Interviewer: Which surface of the target, ferrous iron transport protein A from Spirochaetota, does this nanobody cover?

Designer: A patch made of strands, the end of a helix and neighbouring loops, with hydrophobic side chains, exposed backbone and some charged residues. All structures and binding changes here come from computation, not from the lab.

Interviewer: The target sequence is: MSLEALEKGKRAVVARIEGGLYAREKLLELGVVPGVPVRKLQGGRNGTVLVEVLGSQVMIGHGLAAKVMLG

The starting nanobody is: DVQLVESGGGSVQAGGSLRLSCAASGKTSGILLMGWFRQAPGKEREGVAAGLTSIDKTYYADSVKGRFTVSLDNAENTVYLQMNSLKPEDTALYYCAANVLLDPYSRYGEGKMYWGQGTQVTVSS

Backbone model:
């Protein structure tokens, strides 16, 4: 299951990131790395997801969110 | 495995300061991120501050920005949290955490988060 598919309000732990180096680097800059807990705050039907990561709220594009696999 | 040992917790009056430290030992070569989480009674564990080992990037919860500073000593595999202008709502059990990659050549592939036992911080009004 990906972060894009996670239900609003649910928590998960990042298991891995499926994507190229640029996707991994962008997610790293947001603190989205394997082992880190995340919580989905809002999931847009047409767009970005809002997640809580490391105590901050970050916006993640739909495509990047689909590459974040949850455990 | 990685072992994390926290120190520096205690009791302080509001407005005071504390400095937490946490040293990692064991299989530390894959550590990507070290940081701090906290949990107050009746609340869920929340992120406080963290830093990356590979680049100069730090993260802070909105509630602590400007008051807390996280720093890393990569040579000693140690993370610090300088907590200034402490408030009663900062009272919590503070956990050190380290994110470790399972394969160094696959830095973003799979990893595991290790946790310390926690150190209590109590801020009195």
């Amino acid at each position: 299951m990906s972060l894009e598919a996670l239900e609003k309000g649910k928590r998960a732990v990042v298991a891995r990131i499926e994507g190229g180096l640029y996707a991994r680097e962008k997610l790293l800059e947001l603190g989205v790395v394997p082992g880190v807990p995340v919580r989905k705050l809002q999931g847009g039907r047409n767009g970005t997801v809002l997640v809580e990561v490391l105590g901050s709220q970050v916006m993640i594009g739909h495509g990047l969110a689909a590459k974040v696999m949850l455990g | 495995d990685v072992q994390l040992v926290e120190s520096g917790g205690g009791s302080v009056q509001a407005g005071g300061s504390l400095r937490l430290s946490c040293a990692a030992s064991g299989k530390t070569s894959g550590i990507l991120l070290m940081g701090w989480f906290r949990q107050a009674p009746g609340k869920e564990r929340e992120g406080v501050a963290a830093g990356l080992t590979s680049i100069d990037k730090t993260y802070y919860a909105d509630s602590v920005k400007g008051r807390f500073t996280v720093s890393l000593d990569n040579a000693e595999n140690t993370v610090y949290l300088q907590m200034n202008s402490l408030k009663p709502e900062d009272t919590a059990l503070y956990y050190c955490a380290a994110n470790v990659l399972l394969d160094p050549y696959s830095r973003y592939g799979e990893g595991k988060m290790y946790w310390g036992q926690g150190t209590q911080v109590t801020v009195s009004s």

Numbering runs sequentially along each chain, not by an antibody scheme. Every mutation is in the binder, and each step is compared with the reference, the best design so far.

Take Leu52Ile with Gly111Ala. Leu52, in CDR2, rests on target Leu28, while Gly111, in CDR3, grazes target Ala15, Pro34 and Gly35. How does binding change?

Designer: The pair erodes predicted binding, leaving no reliable pose. Branching near the backbone at 52 or an added methyl at 111 could spoil the fit, but the two aren't separated.

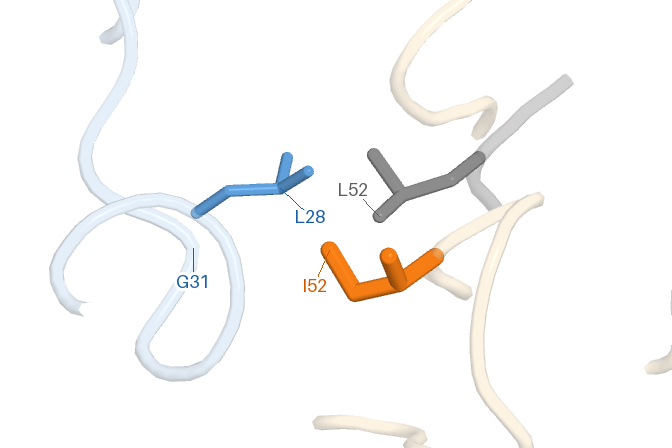
Leu52Ile near target Leu28 and Gly31, with the old side chain gray, the new one orange and target residues blue. Each close-up shows one of several predicted models, with close polar atoms joined by dashes; the text goes by what most predictions agree on, which may be fewer bonds.

Interviewer: Asn99Gln and Glu110Asp are both in CDR3. Asn99 hydrogen-bonds to the backbone of target Pro34, and Glu110 brushes target Ala15, Arg16 and Pro34. How do you classify the variant?

Designer: Affinity-enhancing in the prediction, so it becomes the reference. Gln99 keeps the bond and also packs against target Val33, plausibly through its extra length. Asp110 still touches only lightly, and binder Gly109 gains a backbone bond with target Ile17. Either mutation could be responsible.

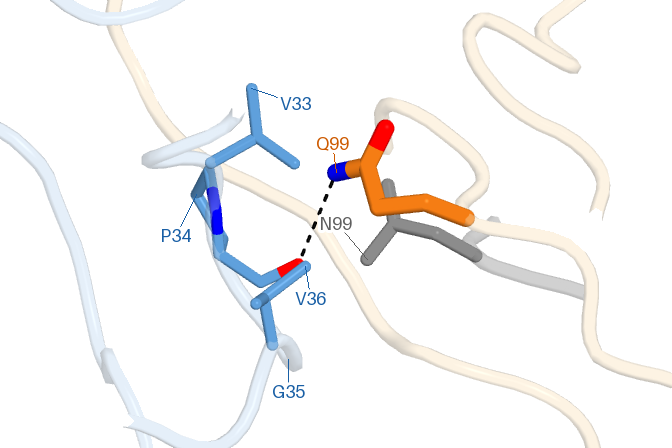
Asn99Gln beside target Val33, Pro34, Gly35 and Val36.

Interviewer: In CDR1, Leu32 lies against target Leu28, and Leu33 just reaches target Leu54. Are Leu32Phe and Leu33Arg together positive, negative or null?

Designer: Strongly negative for predicted affinity, with no dependable pose. A long, charged arginine may suit this hydrophobic spot poorly, though the phenylalanine's share is unknown.

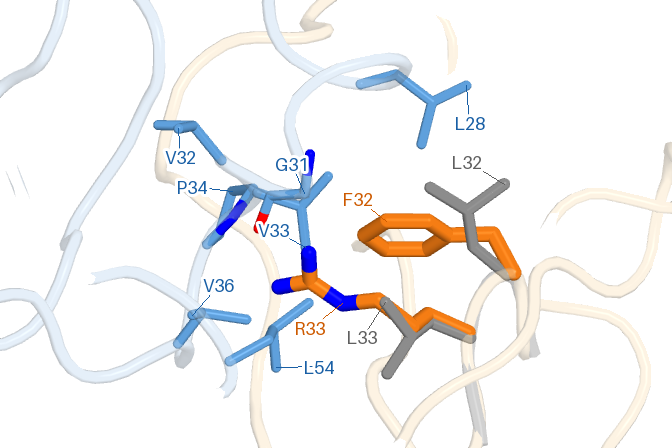
Leu32Phe and Leu33Arg overlaid on the reference pose, near target Leu28, Val33, Pro34 and Leu54.

Interviewer: Does binding survive Leu33Trp alone, replacing that light touch on target Leu54?

Designer: No, it is predicted to weaken sharply, and the binder has no clear placement. Tryptophan is hydrophobic too, so size is the likelier problem. A residue with little contact can still have little room.

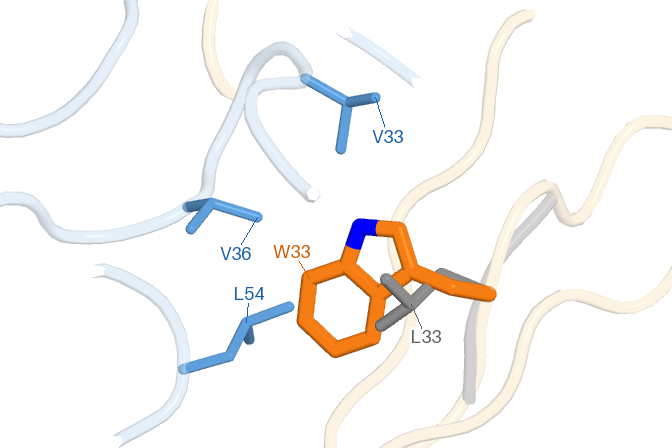
Leu33Trp overlaid on the reference pose, near target Val33, Val36 and Leu54.

Interviewer: Leu101, in CDR3, has no persistent target contact. True or false: Leu101Val strengthens binding.

Designer: False; predicted binding is essentially unchanged. Valine makes no steady contact either, which probably explains it. The reference keeps leucine.

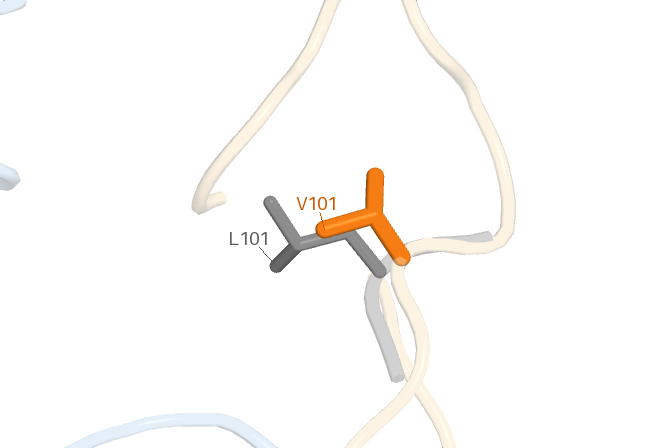
Leu101Val, with no target residue close enough to draw.

Interviewer: What do Leu33Tyr and Gln99Asp do? Leu33 grazes target Leu54, while Gln99 packs against target Val33 and bonds to the Pro34 backbone.

Designer: They severely erode predicted binding, and no convincing pose emerges. Tyrosine may crowd position 33, and aspartate ordinarily cannot donate a hydrogen bond to a backbone carbonyl. Either might suffice.

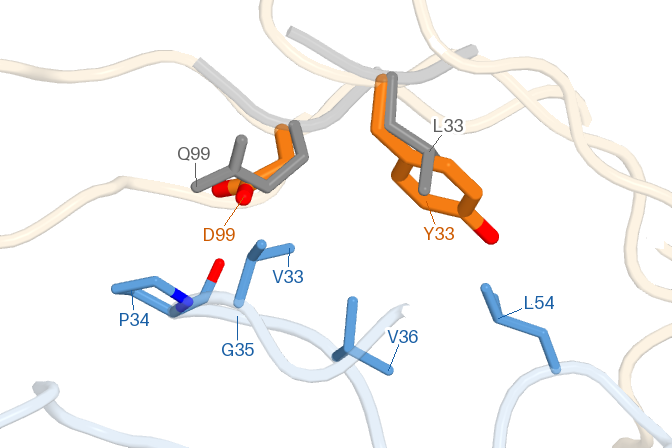
Leu33Tyr and Gln99Asp overlaid on the reference pose, near target Val33, Pro34 and Leu54.

Interviewer: Classify Leu52Ile with Ser54Ile, both in CDR2. Leu52 sits on target Leu28, and binder Ser54 has no regular contact.

Designer: Affinity-reducing, by prediction, with the pose uncertain. Both variants carrying Ile52 lose ground, hinting that leucine's shape fits better, but each includes another mutation.

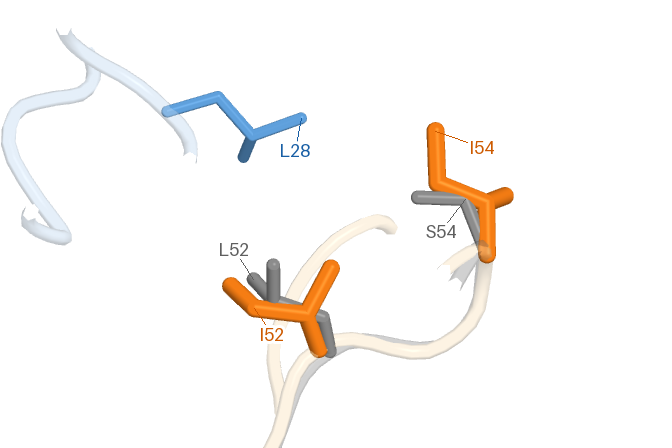
Leu52Ile and Ser54Ile, with target Leu28.

Interviewer: Arg107, in CDR3, packs against target Leu21, bonds through backbone to target Arg24 and forms a salt bridge with target Glu25. How does Arg107Asp rate?

Designer: Heavily negative in the model, without a trustworthy pose. A short acid would likely lose the packing and repel Glu25 in this arrangement.

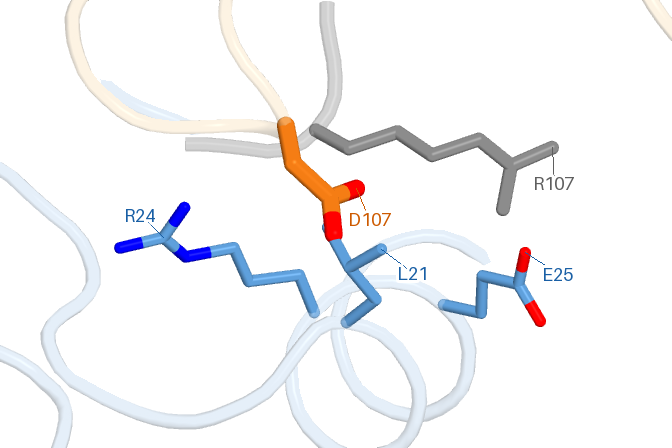
Arg107Asp overlaid on the reference pose, near target Leu21, Arg24 and Glu25.

Interviewer: Does binding survive Gln99Ala with Ser106Gly? Gln99 contacts target Val33 and the Pro34 backbone, while Ser106, also in CDR3, has no stable contact.

Designer: Yes, and the prediction improves, making this the reference. Ala99 packs against target Gly35, and Gly106 stays out of contact. Binder Gly109 loses its backbone bond with target Ile17, while Gly111 gains one with target Ala15. Binder Leu32 shifts from target Leu28 to Pro34, and framework Asp62 bonds to target Ser56. Smaller residues may let CDR3 settle differently, though neither mutation can take sole credit.

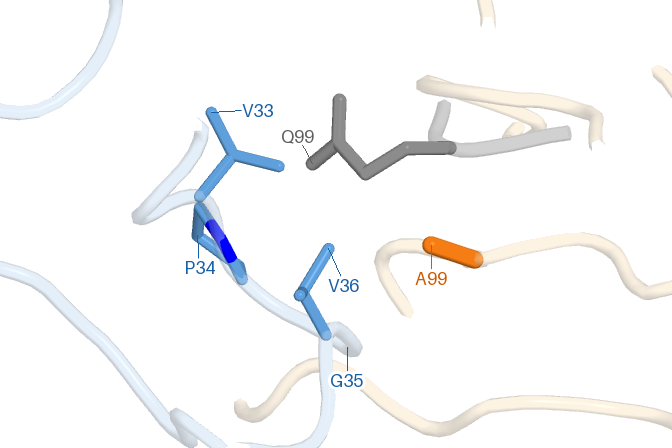
Gln99Ala beside target Val33, Pro34, Gly35 and Val36.

Interviewer: Gly111 has that backbone bond with target Ala15, and Met113, in CDR3, lies across target Gly35, Val36 and Pro37. True or false: Gly111Pro with Met113Ile strengthens binding.

Designer: False; predicted binding gets much weaker, and the pose is unresolved. Proline lacks a backbone NH and restricts the loop, while isoleucine lacks methionine's flexible reach. Both could contribute.

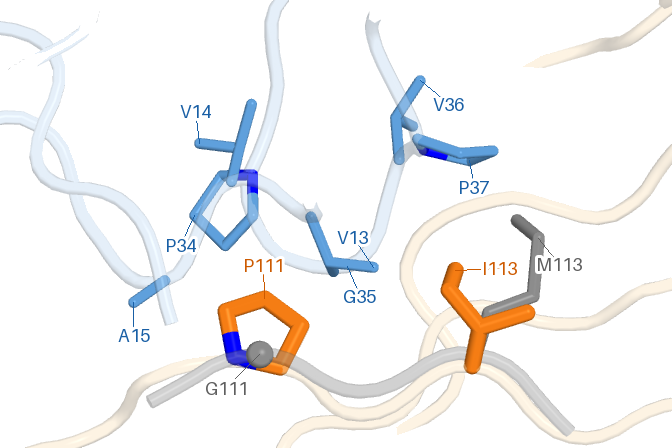
Gly111Pro and Met113Ile overlaid on the reference pose, near target Ala15, Gly35, Val36 and Pro37.

Interviewer: What does Gly111Arg alone do, at that same backbone link to target Ala15?

Designer: It greatly erodes predicted binding, with no credible placement. Arginine retains the NH, so the trouble is probably bulk, or a backbone shape that favors glycine.

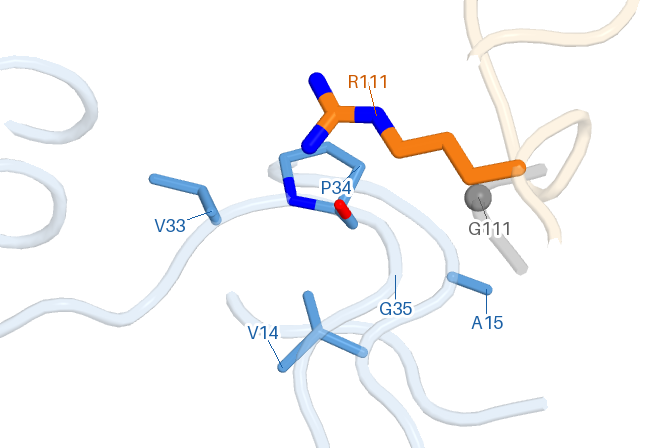
Gly111Arg overlaid on the reference pose, near target Val14, Ala15, Pro34 and Gly35.

Interviewer: In this reference, Arg107 sits near the like charge of target Arg24, and Lys112, in CDR3, skims target Gly35. Classify Arg107Asp with Lys112Thr.

Designer: Affinity-reducing, as modelled. Asp107 finds no steady partner, Thr112 still skims Gly35, and binder Asp62 loses its bond to target Ser56. Removing an apparent repulsion brings no benefit, and the contacts don't clearly explain the loss.

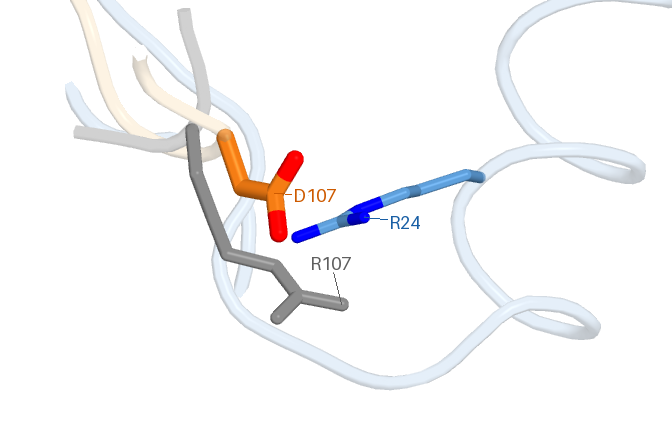
Arg107Asp near target Arg24.

Interviewer: How does Lys112Thr rate by itself, replacing that faint contact with target Gly35?

Designer: Null for predicted affinity, most likely, so the reference stands. Thr112 lightly touches target Val13 and Gly35. The Asp62 bond disappears here too, suggesting that the previous loss involves Asp107 rather than that bond.

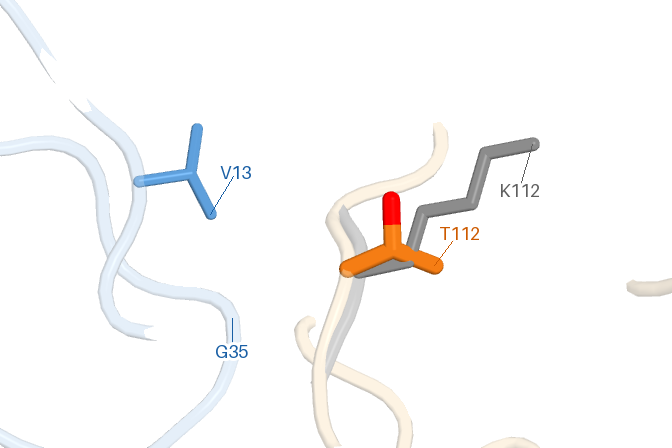
Lys112Thr near target Val13 and Gly35.

Interviewer: Leu33 now brushes target Val33, Val36 and Leu54, and Met113 covers target Gly35, Val36 and Pro37. Does binding survive Leu33Phe with Met113Gln?

Designer: No, it is expected to weaken greatly, and no firm pose appears. A ring may again crowd position 33, and glutamine brings a polar group to a nonpolar patch. Their effects can't be separated.

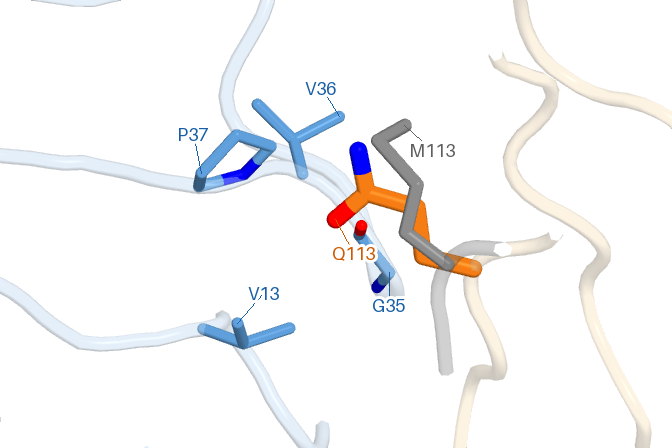
Met113Gln near target Val13, Gly35, Val36 and Pro37.

Interviewer: Leu32 rests on target Pro34. True or false: Leu32Tyr strengthens binding.

Designer: True, predicted binding improves, and this becomes the reference. Tyr32 packs against target Val33 and Pro34 and hydrogen-bonds to the Pro34 backbone. A ring with a hydroxyl seems well matched to a nonpolar loop with exposed backbone. The gain comes although binder Ala99 loses its packing on target Gly35 and framework Glu46 nears the like charge of target Glu52.

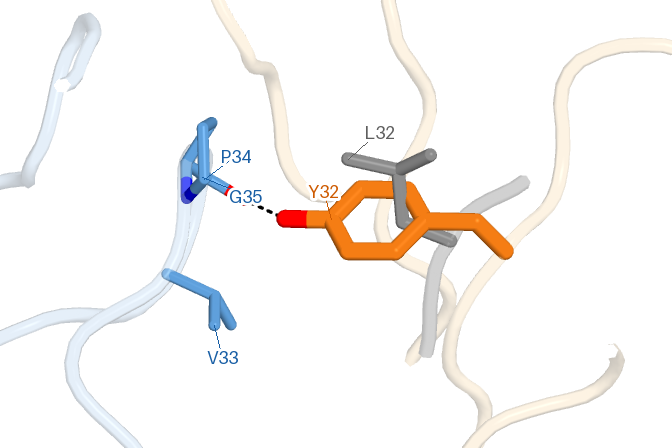
Leu32Tyr beside target Val33, Pro34 and Gly35.

Interviewer: Tyr32 has those Val33 and Pro34 contacts, while Asp110 now packs against target Ala15 and forms a salt bridge with target Arg16. What do Tyr32Asn and Asp110Phe do?

Designer: They erode predicted binding badly. Asn32 keeps the hydrogen bond without the packing, and Phe110 keeps the packing without the salt bridge. Elsewhere, binder Ile55 meets target Leu28, Ala99 regains target Gly35, and the glutamates separate. Those gains apparently cannot offset the losses, whose individual costs are unknown.

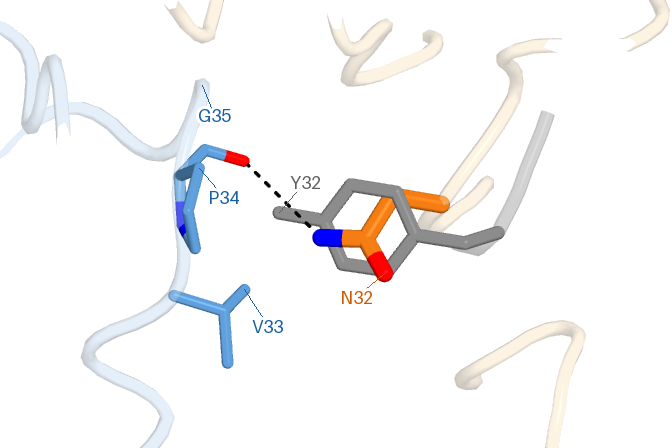
Tyr32Asn beside target Val33, Pro34 and Gly35.

Interviewer: Classify Arg107Asp with Lys112Thr on this reference, where Arg107 has no lasting contact and Lys112 grazes target Gly35.

Designer: Neutral in the prediction, so it isn't carried forward. Asp107 is also out of contact, and Thr112 grazes Gly35. The cost of replacing Arg107 seems to depend on the surrounding design, and is greatest where it has a salt bridge.

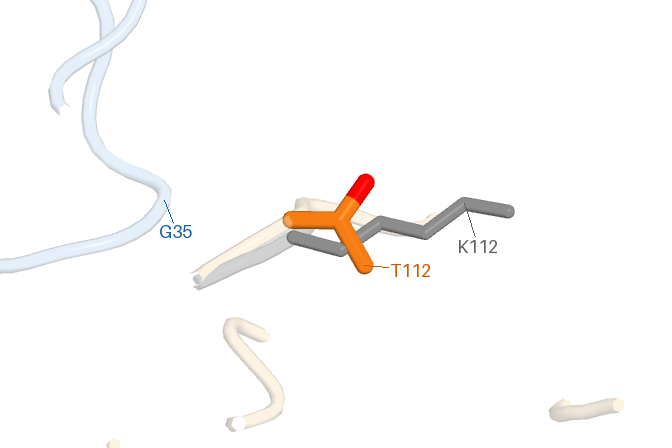
Lys112Thr near target Gly35.

Interviewer: Asp110 engages target Ala15 and Arg16, and Gly111 bonds to the Ala15 backbone. How do Asp110Thr and Gly111Arg rate together?

Designer: Strongly negative for predicted affinity, and the binder sits differently. Thr110 has no steady contact. Arg111 bonds to the backbone of target Leu30, Val53 and Ser56 and packs against Leu30, Val53 and Val58. These contacts belong to another pose, and probably reflect displacement from the original fit.

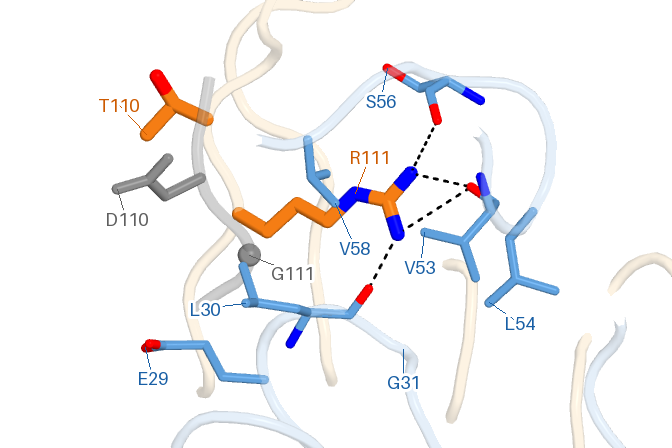
Asp110Thr and Gly111Arg, with the reference overlaid on the variant's pose, near target Leu30, Val53, Ser56 and Val58.

Interviewer: Which design is best overall?

Designer: The one carrying Leu32Tyr, Asn99Ala, Ser106Gly and Glu110Asp. Its predicted binding is far better than the start's, and its modelled interface is confident. Its sequence is: DVQLVESGGGSVQAGGSLRLSCAASGKTSGIYLMGWFRQAPGKEREGVAAGLTSIDKTYYADSVKGRFTVSLDNAENTVYLQMNSLKPEDTALYYCAAAVLLDPYGRYGDGKMYWGQGTQVTVSS

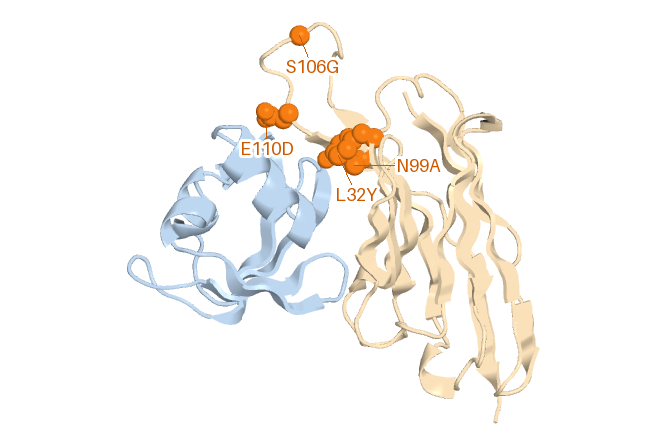
The final complex, with the target pale blue, the binder pale orange and side chains that differ from the start as orange spheres.

Interviewer: What does this target want from a binder?

Designer: The predictions favor covering the target's Val33 to Pro37 stretch with tyrosine at binder position 32, for packing and a backbone bond, and flexible, nonpolar methionine at 113. They favor glycine at 111, bonded to target Ala15, beside an acid at 110 facing target Arg16. Small residues at 99 and 106 do well as a pair.

Binder Leu52 and Tyr59 cover target Leu28, and Phe37 meets target Pro37 and Leu54. Binder Glu44 and Lys57 form salt bridges with target Arg11 and Glu29, while Tyr60 through Asp62 hold target Gly55 and Ser56. Of these, only Leu52 is varied, so the others' importance is inferred from contacts.

The predictions argue against enlarging Leu33 or replacing Gly111 and, less firmly because those mutations come in pairs, against changing Leu52, Asp110 or Met113. Valine at 101 and threonine at 112 are tolerated without gain, while an acid at 107 is neutral at best.